Side-chain substitutions in a minibinder against 1,4-dihydroxy-6-naphthoate synthase

Target, bacterial 1,4-dihydroxy-6-naphthoate synthase: MEDLYCKVFINTIQSIEELTEKISVCLHLEHDKFFSIEGDYFSVDVIKNKEFDEEKSKEFPDGFLYFPYFLDIDTSDYNKSSDYKKEIKKLLVFLWEEGYQVVASCDFENELPYKGGYNQRINY

Starting minibinder, 86 residues: STLEEDLAFLQQFPPGRSLFRRLANFEGEPAIALEYMQAKGERFRAAVRAAGEEAPEMIERMERLLRERVGFSGEQLAEARRIVLQ

A model of the two together, with the target as the first chain:
Amino acid sequence: MEDLYCKVFINTIQSIEELTEKISVCLHLEHDKFFSIEGDYFSVDVIKNKEFDEEKSKEFPDGFLYFPYFLDIDTSDYNKSSDYKKEIKKLLVFLWEEGYQVVASCDFENELPYKGGYNQRINY
Amino acid sequence: STLEEDLAFLQQFPPGRSLFRRLANFEGEPAIALEYMQAKGERFRAAVRAAGEEAPEMIERMERLLRERVGFSGEQLAEARRIVLQ
């Protein structure tokens, strides 16, 4: 069975409240006080990265692991995997268009725009 | 079993996978983690239903994770159990 868990690292100085609101707007979904956004078949949790380190975040190629935030994205319905991946693609494109530095880490990176953003021009 | 093994077992059931992962990495007071469980109660119950005959094992491993990693008291464990079995 394919693992559909997706971790999306985001480099921004915005507060978790501001970032979560932006993502809620993109997804047309509300969030709760835990910065959790729940759709019909997936969830997005906005999480402060305990490993955040401003200087390490600038290192090549794995600096993204030290970004201030990551999203935990998962599905509750494996029959919706195609729609789920489409939502992730849309979210990534939205965030890049808004100017965020964003890298997605998951088993299906090669299906994502710019392969999820790892070492890609879109983030530099 | 180790907490790593407990978490791996808990993550086998997609409805609850992200929930147990978040609990395993939870920061803050145990009471706030319990509020999180209350807020996500339907998803925890869906995870228990998905476990089927393995539900007793899932609950045992969940309680160990909550006690040892999150720091739940006996009363908080009892409430967590009520939430997921409701």

The site lay across the target's strands and neighbouring loops. It was largely acidic, with D3, D32, E38, D45, D72 and D74, but also offered nonpolar surface at Y5, F34, I47 and F70, and positive charges at K33 and K50. The binder presented R17, R21 and R22 from helix 2, and E35, Y36, K40 and R43 from helix 3. All structures and binding changes described here were computed, not measured.

The first mutant, R22G in helix 2, was predicted to be harmless. Glycine gave up a salt bridge with target D45 and a hydrogen bond to the backbone of target F34. However, the pose shifted and binder S18 reached target D45 and D72, which may have compensated. The starting design remained the current lead.

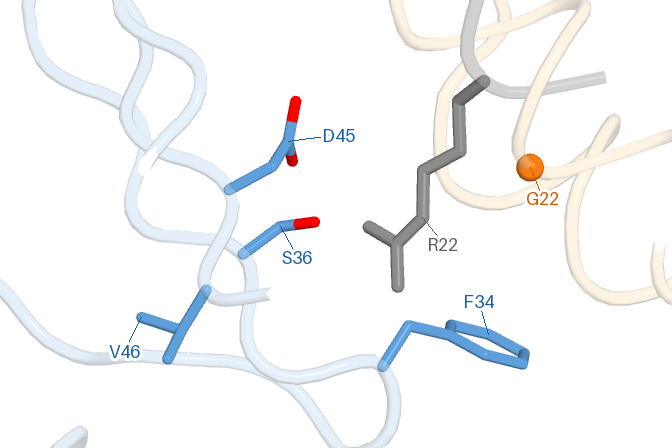
R22G beside target F34, S36 and D45, with the old side chain gray, the new one orange and target residues blue. Each close-up shows one of several predicted models, with close polar atoms joined by dashes; a bond that most other predictions lack is treated as absent in the text.

E53D, in a binder loop, was also harmless in the prediction. Neither acid made a steady contact with the target, so shortening the side chain probably mattered little.

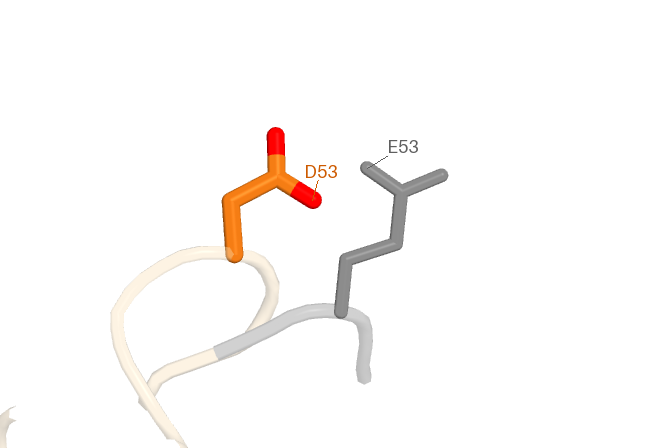
E53D, with no target residue near enough to be drawn.

Reversing a charge in helix 3 with E35R was predicted to be harmful. Glutamate had formed a salt bridge with target K33, whereas arginine placed a positive charge beside that lysine, presumably turning attraction into repulsion.

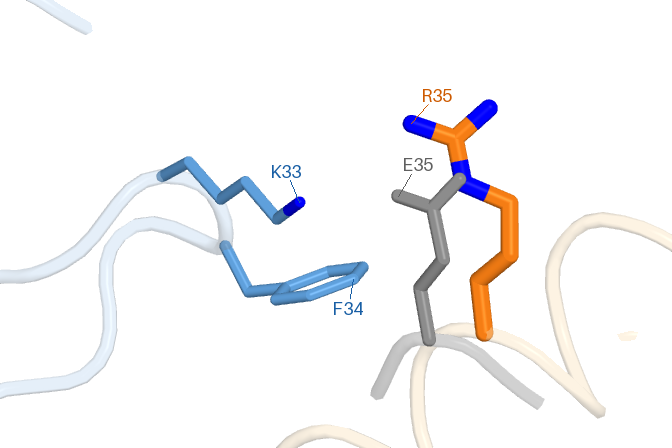
E35R with target K33 and F34.

R21W, in helix 2, came out as neutral for predicted binding. Arginine had rested against target Y5, while tryptophan lay on target I47 and F70. One packing arrangement apparently stood in for the other.

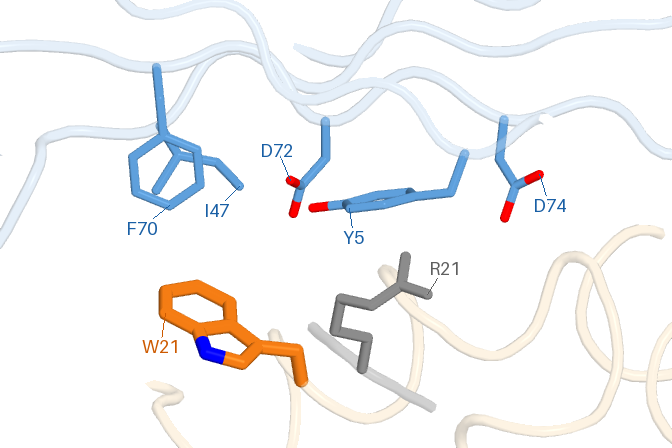
R21W among target Y5, I47, F70 and D72.

The loop substitution P15N was predicted to be helpful. Proline had made no lasting contact, but with asparagine a backbone hydrogen bond linked this position to target D74. Proline restricts the backbone and lacks an amide hydrogen, so replacing it may have let the loop settle against the target. Nearby, binder R17 exchanged its salt bridge with target D74 for contact with target Y5. This mutant became the current lead.

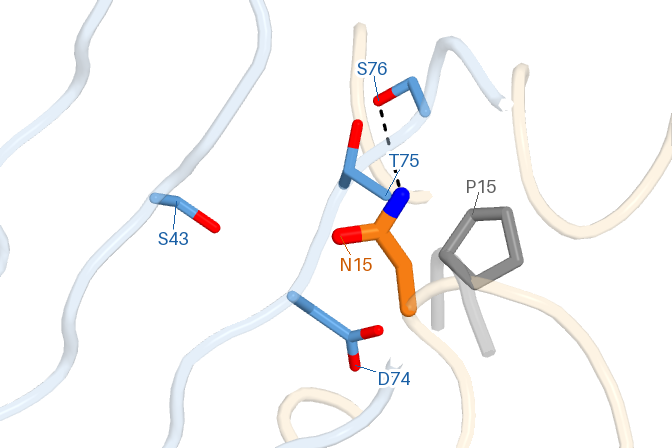
P15N near target D74, T75 and S76, with the old binder laid onto the new pose.

On the P15N background, R22W was predicted to be harmful. Arginine had touched target F34 and I47 and hydrogen-bonded to the F34 backbone. Tryptophan lay against target F34 and F35 without that bond, and hydrogen bonds to target Y5 and K50 were lost elsewhere. Since glycine had been tolerated earlier, disruptive bulk seemed a likelier cause than the missing arginine.

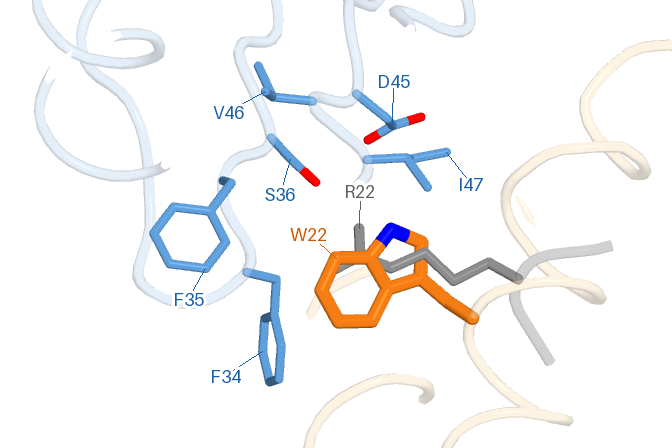
R22W with target F34, F35, D45 and I47.

The prediction for S18R, in helix 2, was strongly harmful. Serine had sat against target D72 and hydrogen-bonded to target D74. Arginine gained a salt bridge with target D45 and a hydrogen bond to target S43, but the bonds to target D74 from binder positions 15 and 18 both disappeared. A long side chain probably fitted poorly here, despite its complementary charge.

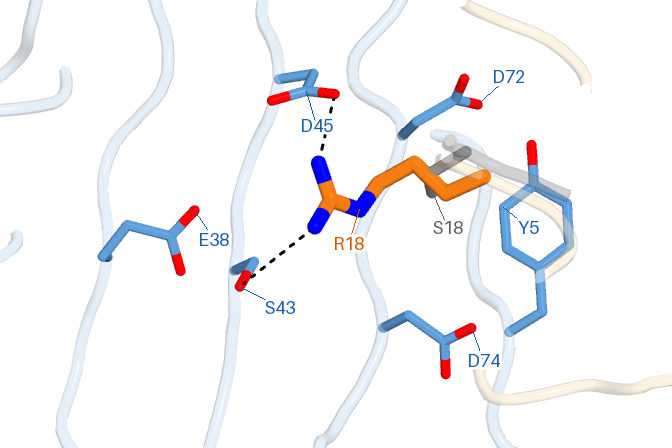
S18R among target S43, D45, D72 and D74.

R43E, in helix 3, was predicted to be very harmful. Arginine had formed salt bridges with target E38 and D45 and a hydrogen bond to target S43. The mutant could not be placed reliably on the target, so its contacts were unknown, but repulsion between the new glutamate and those acids was a plausible cause.

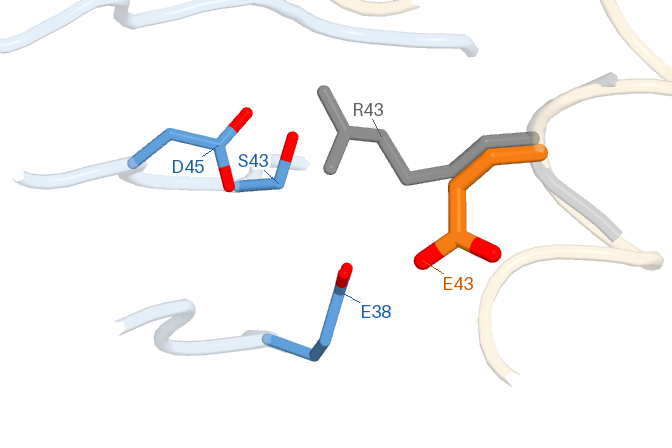
R43E laid onto the earlier design's pose, beside target E38, S43 and D45.

R21H was harmful to modelled binding. In the current lead, arginine had a hydrogen bond to target Y5 and a salt bridge with target D72, although it sat near the like charge of target K7. Histidine touched target F70 and hydrogen-bonded to target D72. Hydrogen bonds to target S36, K50 and D74 were lost elsewhere, which may have contributed.

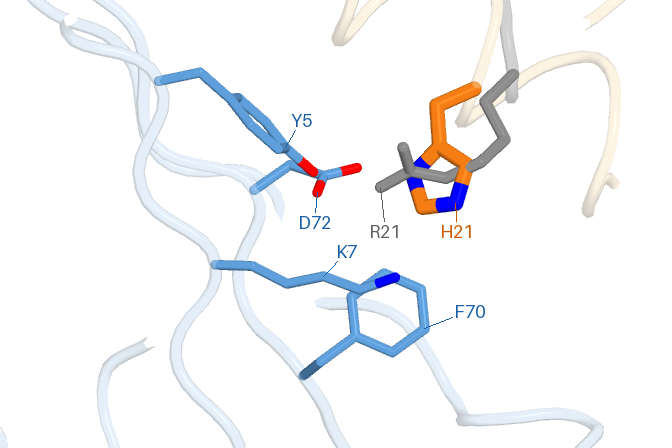
R21H with target Y5, K7, F70 and D72.

At the same position, R21N was predicted to be harmless. Asparagine only grazed target Y5 and D72, and binder N15 lost its bond to target D74. Relief from repulsion by target K7 might have offset the losses, but histidine should have offered that too, so the contacts did not clearly explain the difference. The current lead kept R21.

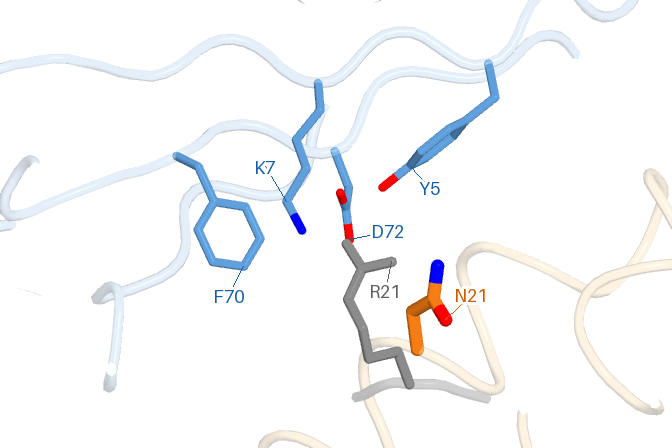
R21N with target Y5, K7, F70 and D72.

N25H, in helix 2, was computed to be helpful. Histidine gave up one hydrogen bond to target K50 but kept the backbone one, and its ring settled on target I47 and F70. Covering this nonpolar patch probably supplied the gain, perhaps aided by binder R17 regaining its salt bridge with target D74. The current lead became P15N+N25H.

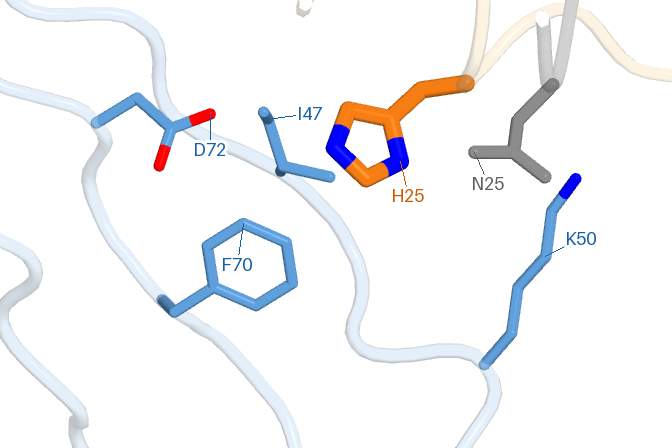
N25H beside target I47, K50 and F70.

Added to that design, R21K was predicted to be severely harmful. Arginine now lay against target Y5 and D72 and formed a salt bridge with target D74. Of these contacts, lysine kept only Y5, and its charge sat near target K7. Positive charge alone seemed insufficient without the reach and broad, flat tip of arginine.

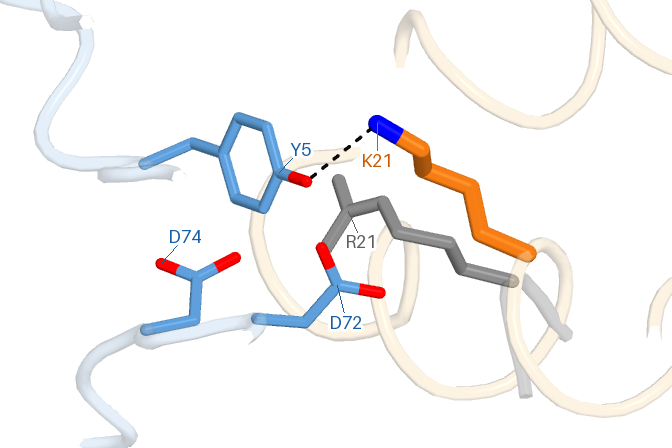
R21K with target Y5, D72 and D74.

R17L, in helix 2, had a harmful predicted effect. Arginine had paired with target D3 and D74 and hydrogen-bonded to target Y78. Leucine merely rested against target D74, probably leaving these acids short of a polar partner.

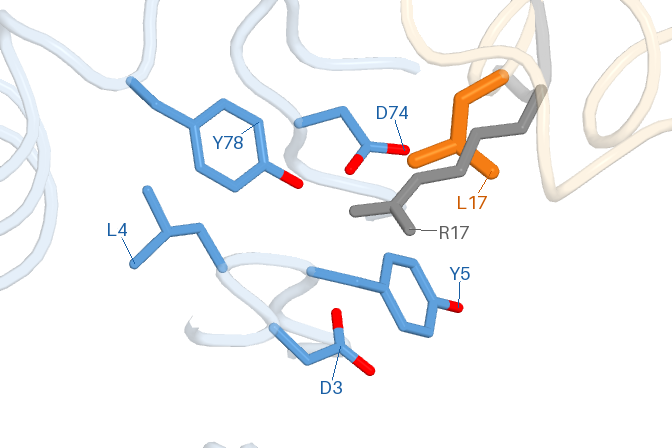
R17L among target D3, Y5, D74 and Y78.

For R21F, the predicted outcome was strongly harmful. Phenylalanine touched target K7, I47, F70 and D72 but could not form the salt bridge with target D74. Tryptophan and asparagine had been tolerated before that bridge appeared and before binder H25 covered target I47 and F70, suggesting that the needs of position 21 had changed with its neighbours.

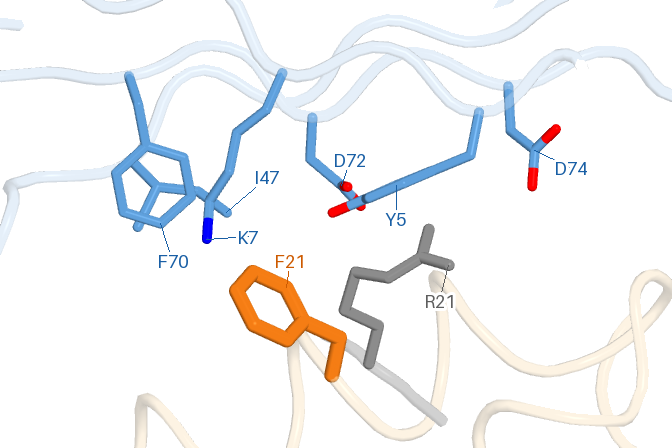
R21F among target K7, I47, F70, D72 and D74.

K40Y, in helix 3, was predicted to be very helpful. Lysine had formed salt bridges with target D32 and E38. Tyrosine hydrogen-bonded to target D32 and laid its ring against target F34 and E38. Exposed salt bridges compete with water and often contribute little, so gaining packing while keeping a polar link was probably a good exchange. The current lead became P15N+N25H+K40Y.

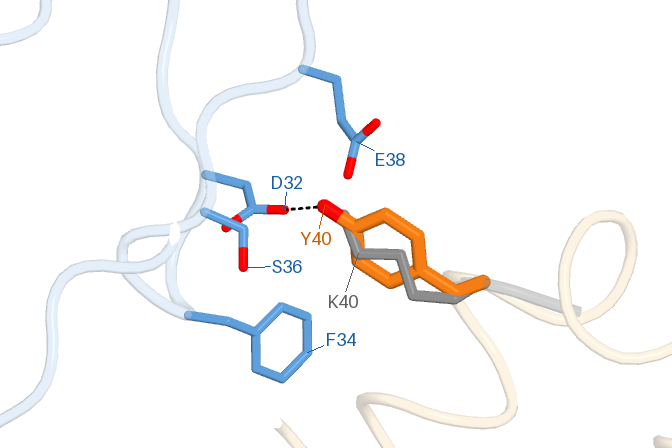
K40Y beside target D32, F34 and E38.

E35Y was markedly harmful in the prediction. Tyrosine kept the contact with target F34 and both touched and hydrogen-bonded to target K33, but the salt bridge with that lysine was gone. Together with E35R, this suggested that a negative charge mattered here.

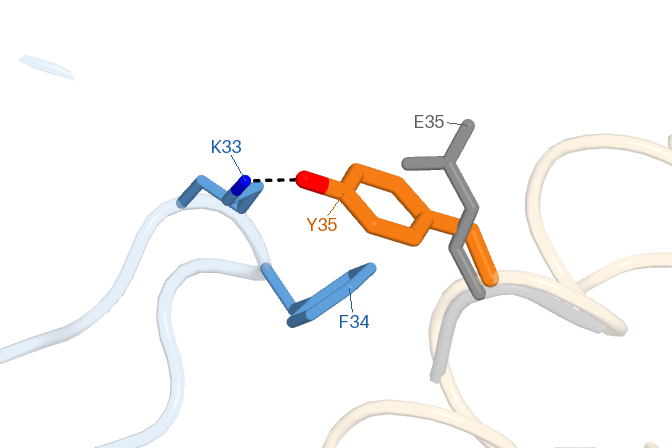
E35Y with target K33 and F34.

The best design was P15N+N25H+K40Y, which had a confidently modelled interface and was predicted to bind far better than the starting minibinder.

Its sequence: STLEEDLAFLQQFPNGRSLFRRLAHFEGEPAIALEYMQAYGERFRAAVRAAGEEAPEMIERMERLLRERVGFSGEQLAEARRIVLQ

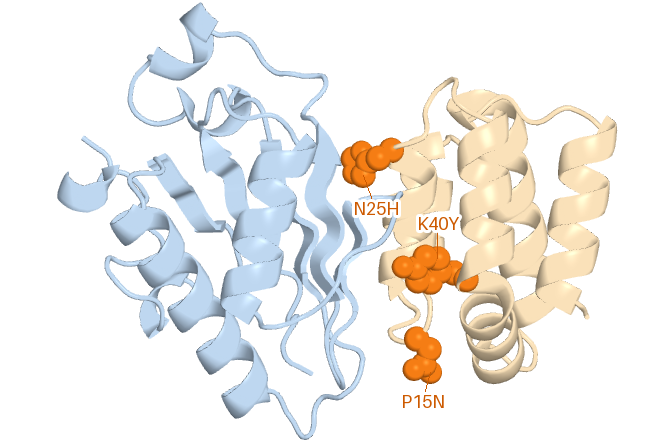
The whole final complex, with the target pale blue, the binder pale orange and the side chains that differ from the start as orange spheres.

Overall, the predictions favored a binder that met this target's acids with arginines and covered its nonpolar patches with rings. On helix 2, that meant R17 facing target D3 and D74, and H25 on target I47 and F70. Once H25 was present, it also meant R21 reaching target D74. On helix 3, they favored R43 against target E38, an acid at position 35 against target K33, and Y40 bonding to target D32 while joining binder I32, Y36 and A39 around target F34. Asparagine was preferred to proline at binder position 15, although its backbone bond did not persist.

The changes to avoid in the binder were bulky replacements at positions 18 and 22, charge reversal at 43, loss of the acid at 35, leucine at 17, and histidine, lysine or phenylalanine at 21. Extra contacts did not reliably improve predicted binding, and a position that tolerated change in one design could become demanding in the next.